# A nanobody against a bacterial tRNA methyltransferase

The binder covers a surface made largely of loops, where charged side chains lie beside hydrophobic ones and exposed backbone. It belongs to bacterial tRNA (cytidine(34)-2'-O)-methyltransferase.

The target sequence: MNIDAPLLRLALYQPDIPQNVGAAIRLCACLDLGLDVIEPCGFPWDERKVRGAAMDYFDKLSPVRHSSWNTFRETYRDKGRVLLLTTQSDLSYSRMRFLPGDILLTGRESAGVPESVHDAADMRIGIPMAAGLRSLNVINAAAMVLGEALRQTRWNITPGSDKKQGSVLKAKDADP

The starting nanobody: EVQLVESGGGLVQAGGSLRLSCVASGISIESSSLAWYRQPPGNERDWVATIFKKRLYYADSVKGRFTVSRDNAKNTLYLQMNSLEPEDTATYYCWDERRRIWGQGTLVTVSS

Predicted structure:
Amino acid sequence: MNIDAPLLRLALYQPDIPQNVGAAIRLCACLDLGLDVIEPCGFPWDERKVRGAAMDYFDKLSPVRHSSWNTFRETYRDKGRVLLLTTQSDLSYSRMRFLPGDILLTGRESAGVPESVHDAADMRIGIPMAAGLRSLNVINAAAMVLGEALRQTRWNITPGSDKKQGSVLKAKDADP
Amino acid sequence: EVQLVESGGGLVQAGGSLRLSCVASGISIESSSLAWYRQPPGNERDWVATIFKKRLYYADSVKGRFTVSRDNAKNTLYLQMNSLEPEDTATYYCWDERRRIWGQGTLVTVSS
């Protein structure tokens, strides 16, 4: 079967908080995105805690788990660009040209990514923020960026067009 | 220092072809995410095509008519433009996405 353009992916670098992994599972399942977790996590991987945070979506999407940054890089070496979401970049995601198969990389909640990961990323992008405010929750930030990436690559190629290229979310999926 | 220099633009009749070149210095194009953009007169720059490793991406408006390629030995990116239309009239720019560096551009004019 012939496949549409490669999926956008979210990759979590050594996540510290199981609730954020659960939120990422839900986000990626709902939006038909790939999900990668780069180990070691800052918590013991416990299916019960991750399942609790992901609710029903855990059965719909299991993240691809990589034992290390190097294993992740080898898996995707010739596939998609790795776009690091970081507060250290002055390139707003809203001015970024996204491509099918792009991989959005987010850092640890408490510590971001090591300098070697910063240097290895193909692109570094940020979210403009009000002066003097602290950073966003990592999954909320990822959702903003992936929403724009989906607008460009899947949902609407021409600005202002209402053409759809992916699944339409049902209203009940937005309820608590 | 990193520089991108475009060439190969000119005047061509509709239906014709041109090949643009972008010579890079100070970087290796083999490992770079490089793109072609174009700026029609009086308009903003529009994305045309991107090459990243073995992957090629094209705007819908040029797909099937334009081809991106590179010659690593000459450190040069190419844009082969076929079946040109008057709407393809623009200044064409080479762009290094990571370093955010533009070339100076080369003008393509397609006459009816």
């Amino acid at each position: 079967m012939n496949i549409d353009a490669p999926l956008l992916r979210l990759a979590l670098y050594q996540p510290d908080i199981p609730q954020n992994v659960g939120a990422a599972i839900r986000l990626c399942a709902c939006l038909d995105l790939g999900l990668d977790v780069i180990e070691p996590c800052g918590f013991p991987w416990d299916e019960r805690k991750v399942r609790g945070a992901a609710m029903d979506y855990f059965d719909k999407l299991s993240p691809v788990r990589h034992s290390s940054w190097n294993t992740f890089r080898e898996t995707y070496r010739d596939k998609g660009r790795v776009l690091l979401l970081t507060t250290q970049s002055d390139l707003s995601y809203s001015r970024m040209r996204f491509l099918p198969g792009d991989i959005l990389l987010t850092g640890r909640e408490s510590a971001g990514v090591p300098e070697s990961v910063h240097d290895a990323a193909d692109m570094r992008i940020g979210i403009p923020m009000a002066a003097g405010l602290r950073s966003l929750n990592v999954i909320n930030a990822a959702a903003m960026v992936l929403g724009e990436a989906l607008r460009q690559t899947r949902w609407n190629i021409t600005p202002g067009s209402d053409k759809k290229q992916g699944s339409v979310l049902k209203a009940k999926d937005a309820d608590p | 220092e990193v520089q991108l220099v475009e060439s190969g633009g000119g005047l061509v009749q509709a239906g014709g072809s041109l090949r643009l070149s972008c010579v890079a210095s100070g970087i290796s194009i083999e490992s770079s995410s490089l793109a072609w953009y174009r700026q029609p007169p009086g308009n903003e720059r529009d994305w045309v095509a991107t090459i990243f490793k073995k992957r090629l991406y094209y705007a819908d408006s040029v797909k099937g008519r334009f081809t991106v390629s590179r010659d690593n030995a000459k450190n040069t990116l190419y844009l082969q433009m076929n079946s040109l239309e008057p709407e393809d009239t623009a200044t064409y720019y080479c762009w290094d996405e990571r370093r955010r560096i533009w070339g100076q551009g080369t003008l393509v004019t397609v006459s009816s």

Every structure and outcome here is a computational prediction, and none comes from an assay. Numbering runs sequentially along each chain, not by an antibody scheme. Each round makes substitutions in the binder and is compared with the reference, the best design so far.

## CDR2 and the neighbouring loops

In CDR2, Arg55 hydrogen-bonds to the backbone of target Lys79, and Tyr57 rests on target Leu99 and Pro100. In CDR3, Arg100 lies against target Leu91. How do tyrosine in place of Arg55, glutamate in place of Tyr57 and glutamate in place of Arg100 affect recognition?

Predicted recognition suffers, and no reliable binding arrangement emerges. Putting a charge against leucine and proline may be costly, though the three substitutions cannot be separated.

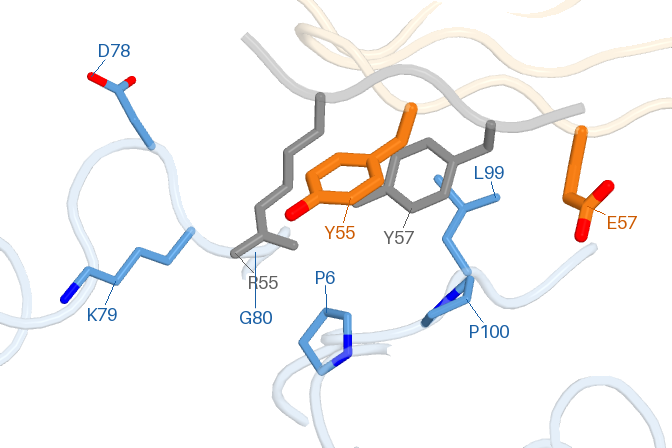
Tyrosine in place of Arg55 and glutamate in place of Tyr57 near target Lys79, Leu99 and Pro100, with old side chains gray, new ones orange and target residues blue. The close-ups each come from a single predicted structure, whose polar contacts are dashed; the text follows the consensus of the predictions, so the two can differ.

CDR2's Phe52 covers target Gly80, Arg81 and Asp122. Does glutamate in place of Phe52, with methionine in place of Arg100 beside target Leu91, give better affinity?

No, predicted affinity is far poorer, and the binder's position is uncertain. Glutamate might seem to suit an arginine, but it gives up a broad ring and brings negative charge toward target Asp122.

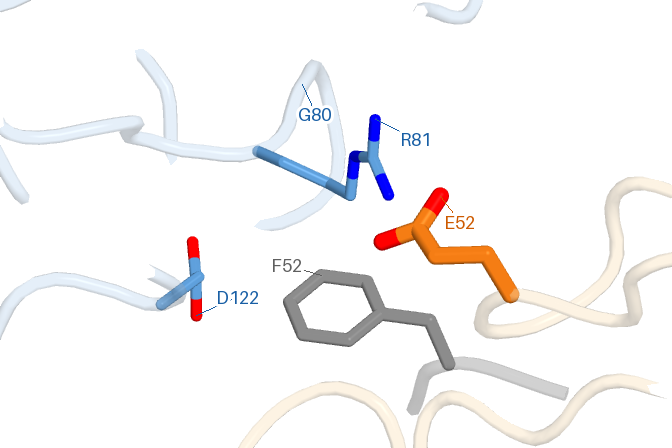
Glutamate in place of Phe52, with target Gly80, Arg81 and Asp122.

Also in CDR2, Thr50 touches target Leu99, and Lys53 hydrogen-bonds to the backbone of target Arg77. Do tyrosine in place of Thr50 and arginine in place of Lys53 make the association less stable?

Yes, the modelled association is much less stable, with no trustworthy placement. Tyrosine may be too bulky for threonine's space, although this round alone cannot assign the loss.

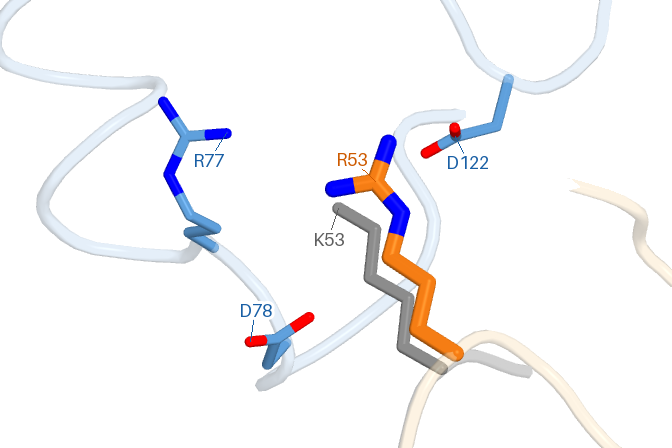
Arginine in place of Lys53, with target Arg77, Asp78 and Asp122.

CDR1's Ser33 grazes target Arg81, and Tyr57 lies on target Leu99 and Pro100. CDR3's Arg98 bonds to the backbone of target Ala121, close to the like charge of target Arg124. Would you expect arginine in place of Ser33, with leucine in place of both Tyr57 and Arg98, to loosen the hold?

Yes, the predicted hold loosens greatly, leaving the geometry unresolved. Leucine's side chain cannot donate a hydrogen bond, and the new arginine may be repelled by target Arg81.

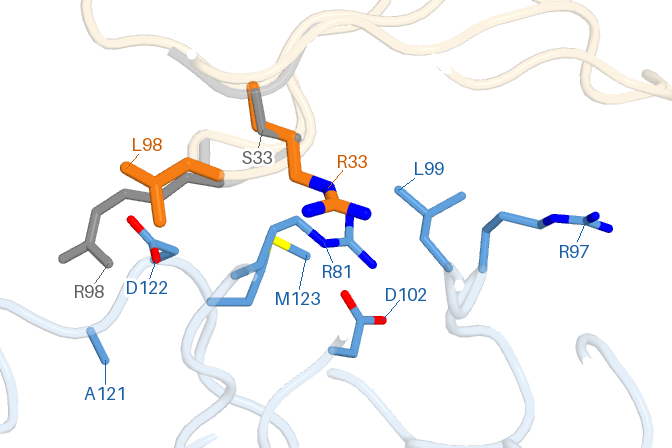
Leucine in place of Arg98 and arginine in place of Ser33, overlaid on the earlier pose, with target Arg81, Ala121 and Asp122.

## The contacts with the target's backbone

Lys53 and Arg98 reach the backbone of target Arg77 and Ala121, respectively. With arginine in place of Lys53 and lysine in place of Arg98, is the variant going to bind worse?

No, it is predicted to bind better, and it becomes the reference. The binder shifts. Arg53 keeps the backbone bond and lies along target Arg77 and Asp78, despite the former's like charge. Lys98 bonds to the backbone of target Asp119 and Ala121 and touches Asp122, while binder Arg55 gains a bond to the backbone of target Asp78.

Lysine's compact charged tip plausibly fits between neighbouring carbonyls, though the credit belongs to the pair. Since Arg53 is tolerated here, Tyr50 looks the likelier cause of the earlier loss.

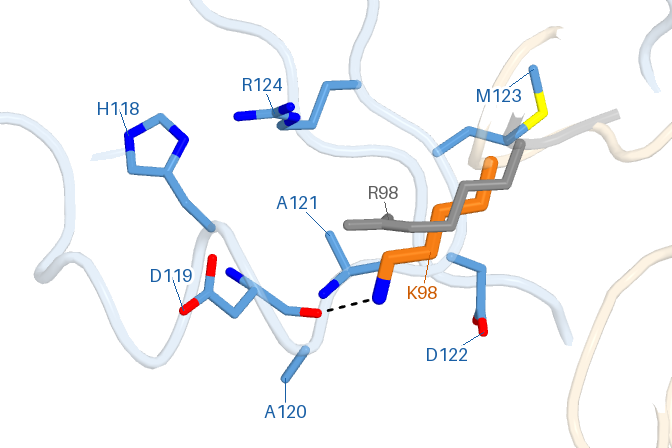
Lysine in place of Arg98, with target Asp119, Ala121, Asp122 and Arg124.

Arg100 now forms a salt bridge with target Asp90 besides touching Leu91, and Tyr57 still covers target Leu99 and Pro100. What do phenylalanine in place of Tyr57 and histidine in place of Arg100 do to recognition?

Predicted recognition is essentially the same, so the reference stays. Phe57 keeps the packing. His100 stays against target Leu91 and trades the salt bridge for a bond to the backbone of target Arg124.

Elsewhere, Arg53 gains a salt bridge with target Asp78, Arg55 loses its Asp78 bond and Lys79 packing on the target, and Lys98 exchanges its bond to target Ala121 for one to Arg124. Gains and losses may simply cancel.

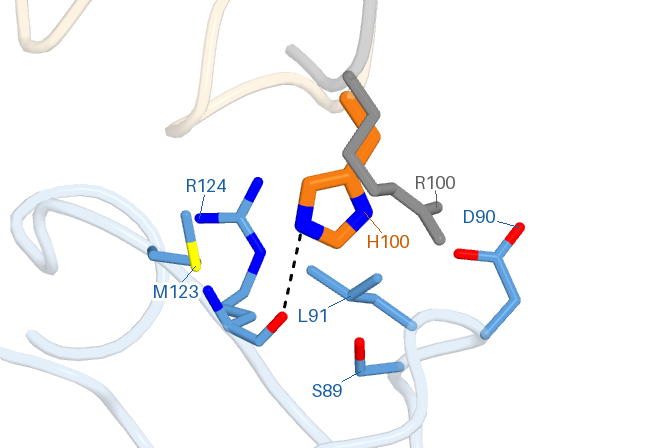
Histidine in place of Arg100, with target Asp90, Leu91 and Arg124.

Arg53 bonds to the backbone of target Arg77, and Arg100 pairs with target Asp90. Do leucine in place of Arg53 and methionine in place of Arg100 give better affinity?

No, computed affinity is poorer. Leu53 only touches target Asp78, Met100 only touches target Leu91, and Lys98 again moves its bond from target Ala121 to Arg124. The previous round gave up the Asp90 bridge without net harm, so the missing hydrogen bond at binder position 53 is the stronger suspect.

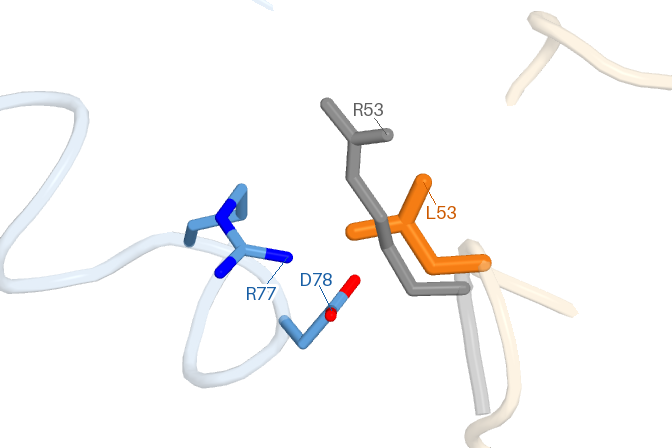
Leucine in place of Arg53, with target Arg77 and Asp78.

## Around the target's Arg81 and Leu91

CDR3's Glu97 forms a salt bridge with target Arg81 and rests on Met123, while Tyr57 meets target Leu99 and Pro100. Do phenylalanine in place of Tyr57 and aspartate in place of Glu97 destabilise the association?

No, the modelled association becomes more stable, and this is the new reference. Both new residues keep their predecessors' partners, while Arg55 loses its bond to target Asp78 and its packing on Lys79. The contacts do not explain the gain. The shorter acid may hold the salt bridge with less freedom to move, but it is not tested alone.

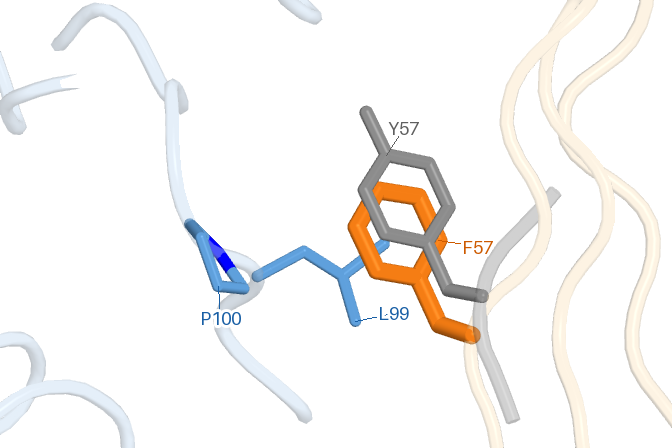
Phenylalanine in place of Tyr57, with target Leu99 and Pro100.

Thr50 sits against target Leu99, and Asp97 now supplies the bridge to target Arg81. Would you expect valine in place of Thr50 and asparagine in place of Asp97 to loosen the hold?

Yes, the predicted hold is far looser, and no dependable complex appears. Both substitutions nearly preserve shape, which points to chemistry: the lost negative charge, threonine's lost hydroxyl, or both.

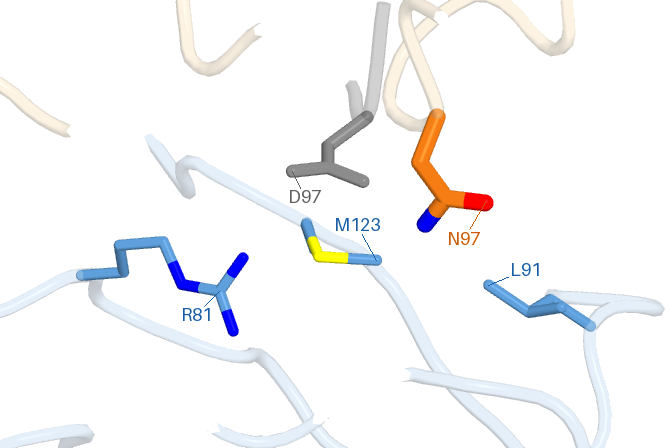
Asparagine in place of Asp97, overlaid on the earlier pose, with target Arg81, Leu91 and Met123.

Thr50, Asp97 and Arg100 face target Leu99, Arg81 and Asp90, respectively. With asparagine in place of Thr50, leucine in place of Asp97 and tyrosine in place of Arg100, will the variant bind worse?

Yes, far worse by prediction, and its orientation is unclear. Neither salt bridge can form, and leaving target Arg81 without its acidic partner is a plausible cost shared with the previous round.

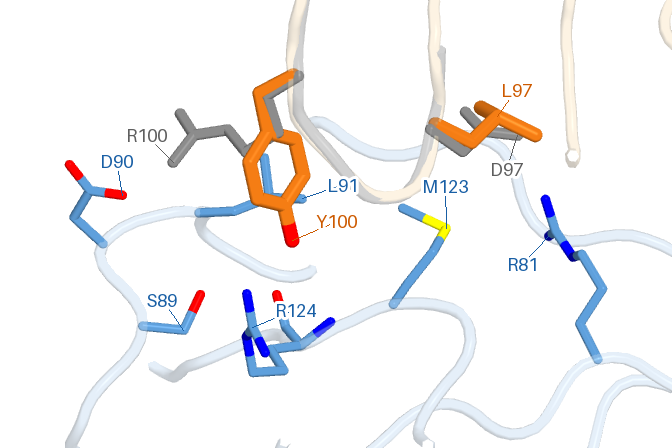
Leucine in place of Asp97 and tyrosine in place of Arg100, overlaid on the earlier pose, with target Arg81, Asp90, Leu91 and Met123.

CDR1's Ser28 and Ser31 have no lasting contact with the target, whereas Arg100 meets target Asp90 and Leu91. How does recognition respond to asparagine in place of Ser28, glycine in place of Ser31 and valine in place of Arg100?

Predicted recognition improves, and all three carry into a new reference. Asn28 makes no stable contact, Gly31 just brushes target Asp122, and Val100 only grazes target Leu91. These light contacts offer no explanation, although glycine might let CDR1 settle differently. The Asp90 bridge is evidently dispensable here.

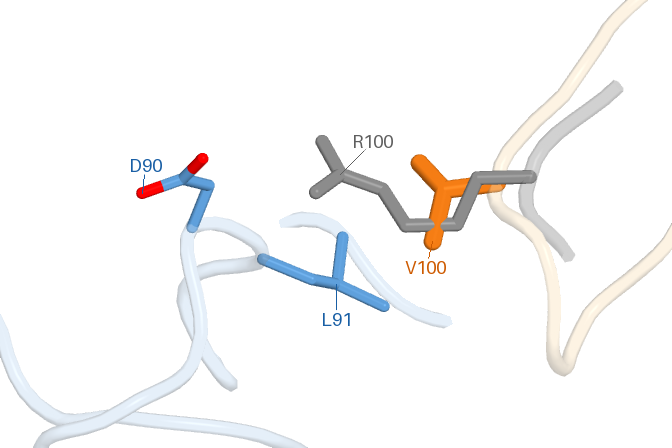
Valine in place of Arg100, with target Asp90 and Leu91.

Asp97 pairs with target Arg81 and touches Met123, while Val100 skims target Leu91. Do isoleucine in place of Asp97 and phenylalanine in place of Val100 give better affinity?

No, expected affinity is much poorer, with no credible docking arrangement. Larger hydrophobic groups might seem to suit methionine and leucine, but they probably cannot repay the lost salt bridge, and the ring may add crowding.

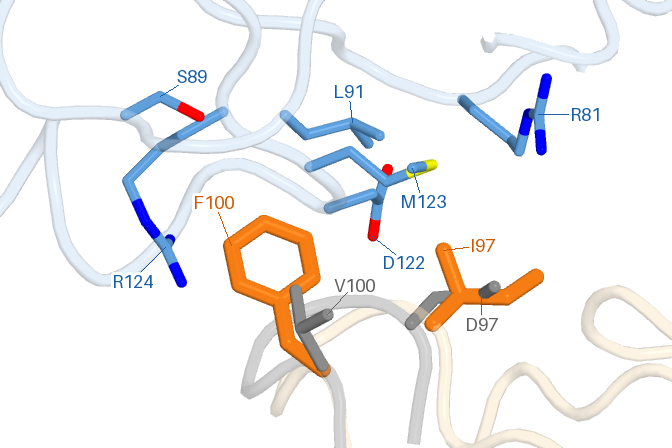
Isoleucine in place of Asp97 and phenylalanine in place of Val100, with target Arg81, Leu91 and Met123.

## CDR2 and CDR1 along the Arg77–Arg81 loop

Phe52 covers target Gly80, Arg81 and Asp122. Arg53 bonds to the backbone of target Arg77 and now pairs with Asp78, despite nearby target Arg73 and Arg77. Do leucine in place of Phe52 and lysine in place of Arg53 make the association less stable?

Yes, computed stability falls sharply, and the binder cannot be placed reliably. Lysine is tolerated in the starting design, so suspicion falls mainly on leucine, which lacks the ring's flat face.

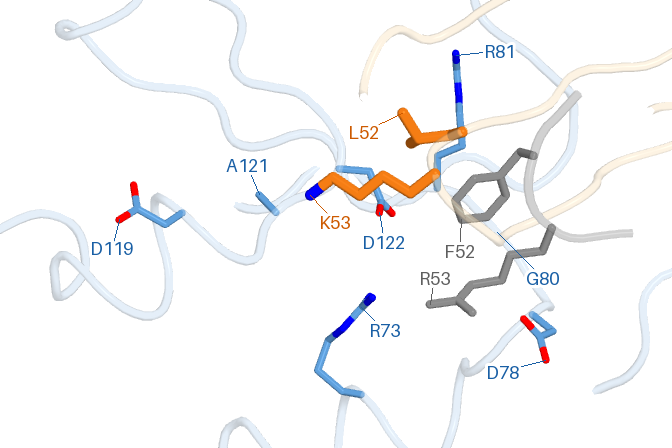
Leucine in place of Phe52 and lysine in place of Arg53, with target Asp78, Gly80, Arg81 and Asp122.

Arg53 holds target Arg77 and Asp78. Arg55 now bonds to the backbone of target Lys79 and Pro100, and Phe57 rests on target Leu99 and Pro100. Would you expect glutamine in place of Arg53, lysine in place of Arg55 and leucine in place of Phe57 to loosen the hold?

Yes, the modelled hold loosens greatly, and the arrangement is doubtful. Glutamine cannot form the salt bridge, lysine may not span both backbone sites, and leucine offers less surface. Any of these could contribute.

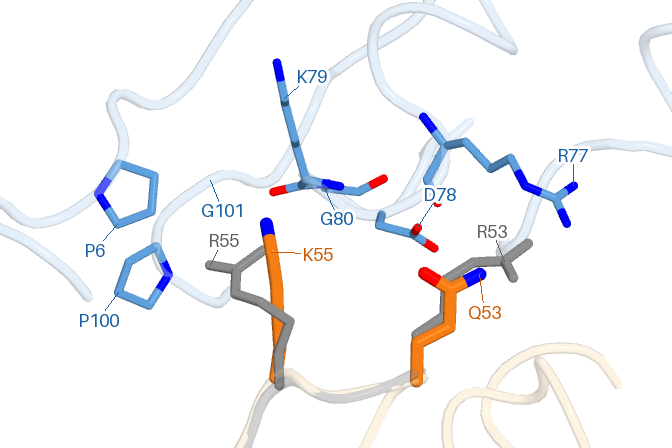
Lysine in place of Arg55 and glutamine in place of Arg53, overlaid on the earlier pose, with target Arg77, Asp78, Lys79 and Pro100.

Phe52, Arg53 and Arg55 together line the target's loop from Arg77 to Arg81. With serine in place of Phe52, glycine in place of Arg53 and lysine in place of Arg55, is binding going to be worse?

Yes, predicted binding is far worse, with no convincing fit. Serine and glycine probably leave much of that loop uncovered, so little can be concluded about the lysine.

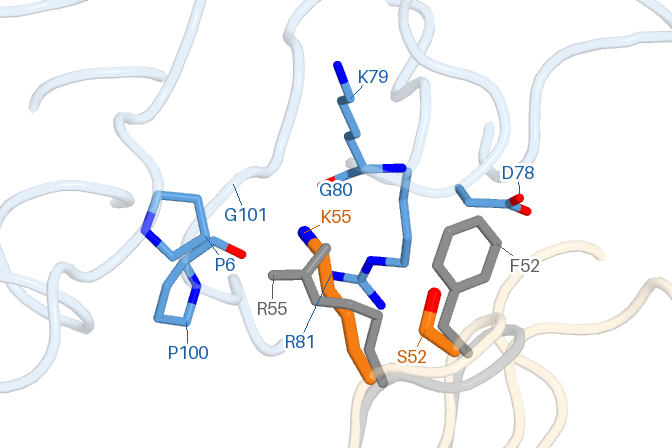
Lysine in place of Arg55 and serine in place of Phe52, overlaid on the earlier pose, with target Lys79, Gly80, Arg81 and Pro100.

Gly31 brushes target Asp122, and Ser33 now hydrogen-bonds to target Arg81. What do tryptophan in place of Gly31 and proline in place of Ser33 do to recognition?

Predicted recognition suffers badly, and the complex is poorly defined. Proline removes the hydroxyl and constrains the backbone, while tryptophan may find too little room.

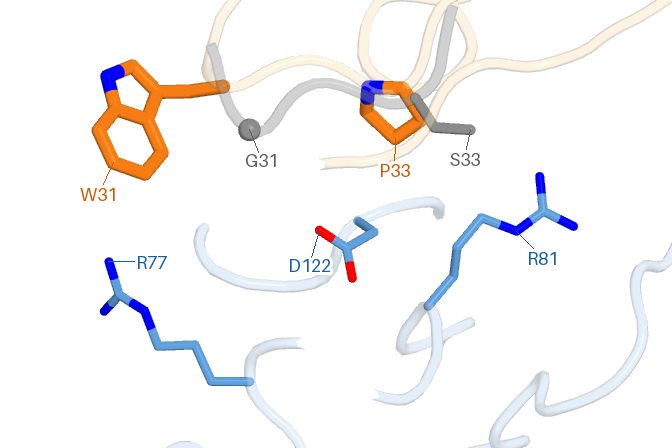
Proline in place of Ser33 and tryptophan in place of Gly31, with target Arg77, Arg81 and Asp122.

## What this surface asks of a binder

The best design is the reference from round eleven, carrying Asn28, Gly31, Arg53, Phe57, Asp97, Lys98 and Val100. It is predicted to bind far better than the start, with a confidently modelled interface.

Its sequence: EVQLVESGGGLVQAGGSLRLSCVASGINIEGSSLAWYRQPPGNERDWVATIFRKRLFYADSVKGRFTVSRDNAKNTLYLQMNSLEPEDTATYYCWDDKRVIWGQGTLVTVSS

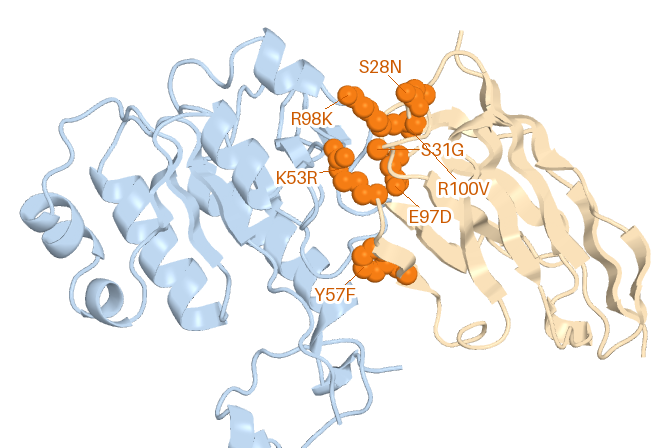
The whole final complex, with the target pale blue, the binder pale orange and side chains that differ from the start as orange spheres.

Because the substitutions come in groups, individual preferences remain inferences. The predictions favor surrounding target Arg81 with an acid at binder position 97, an aromatic ring at 52 and a small hydrogen-bonding residue at 33. They favor positively charged donors for the target's backbone: binder Arg53 at Arg77, Arg55 at Lys79 and Pro100, and Lys98 at Asp119 and Ala121.

Around target Leu99, they favor binder Thr50 and an aromatic residue at 57, with framework Trp47, never varied, also covering target Arg97. Binder position 100 needs no salt bridge, and valine suffices.

The predictions argue against neutralising binder position 97, removing the rings at 52 and 57, stripping the donor from 53, or crowding 31, 33 and 50.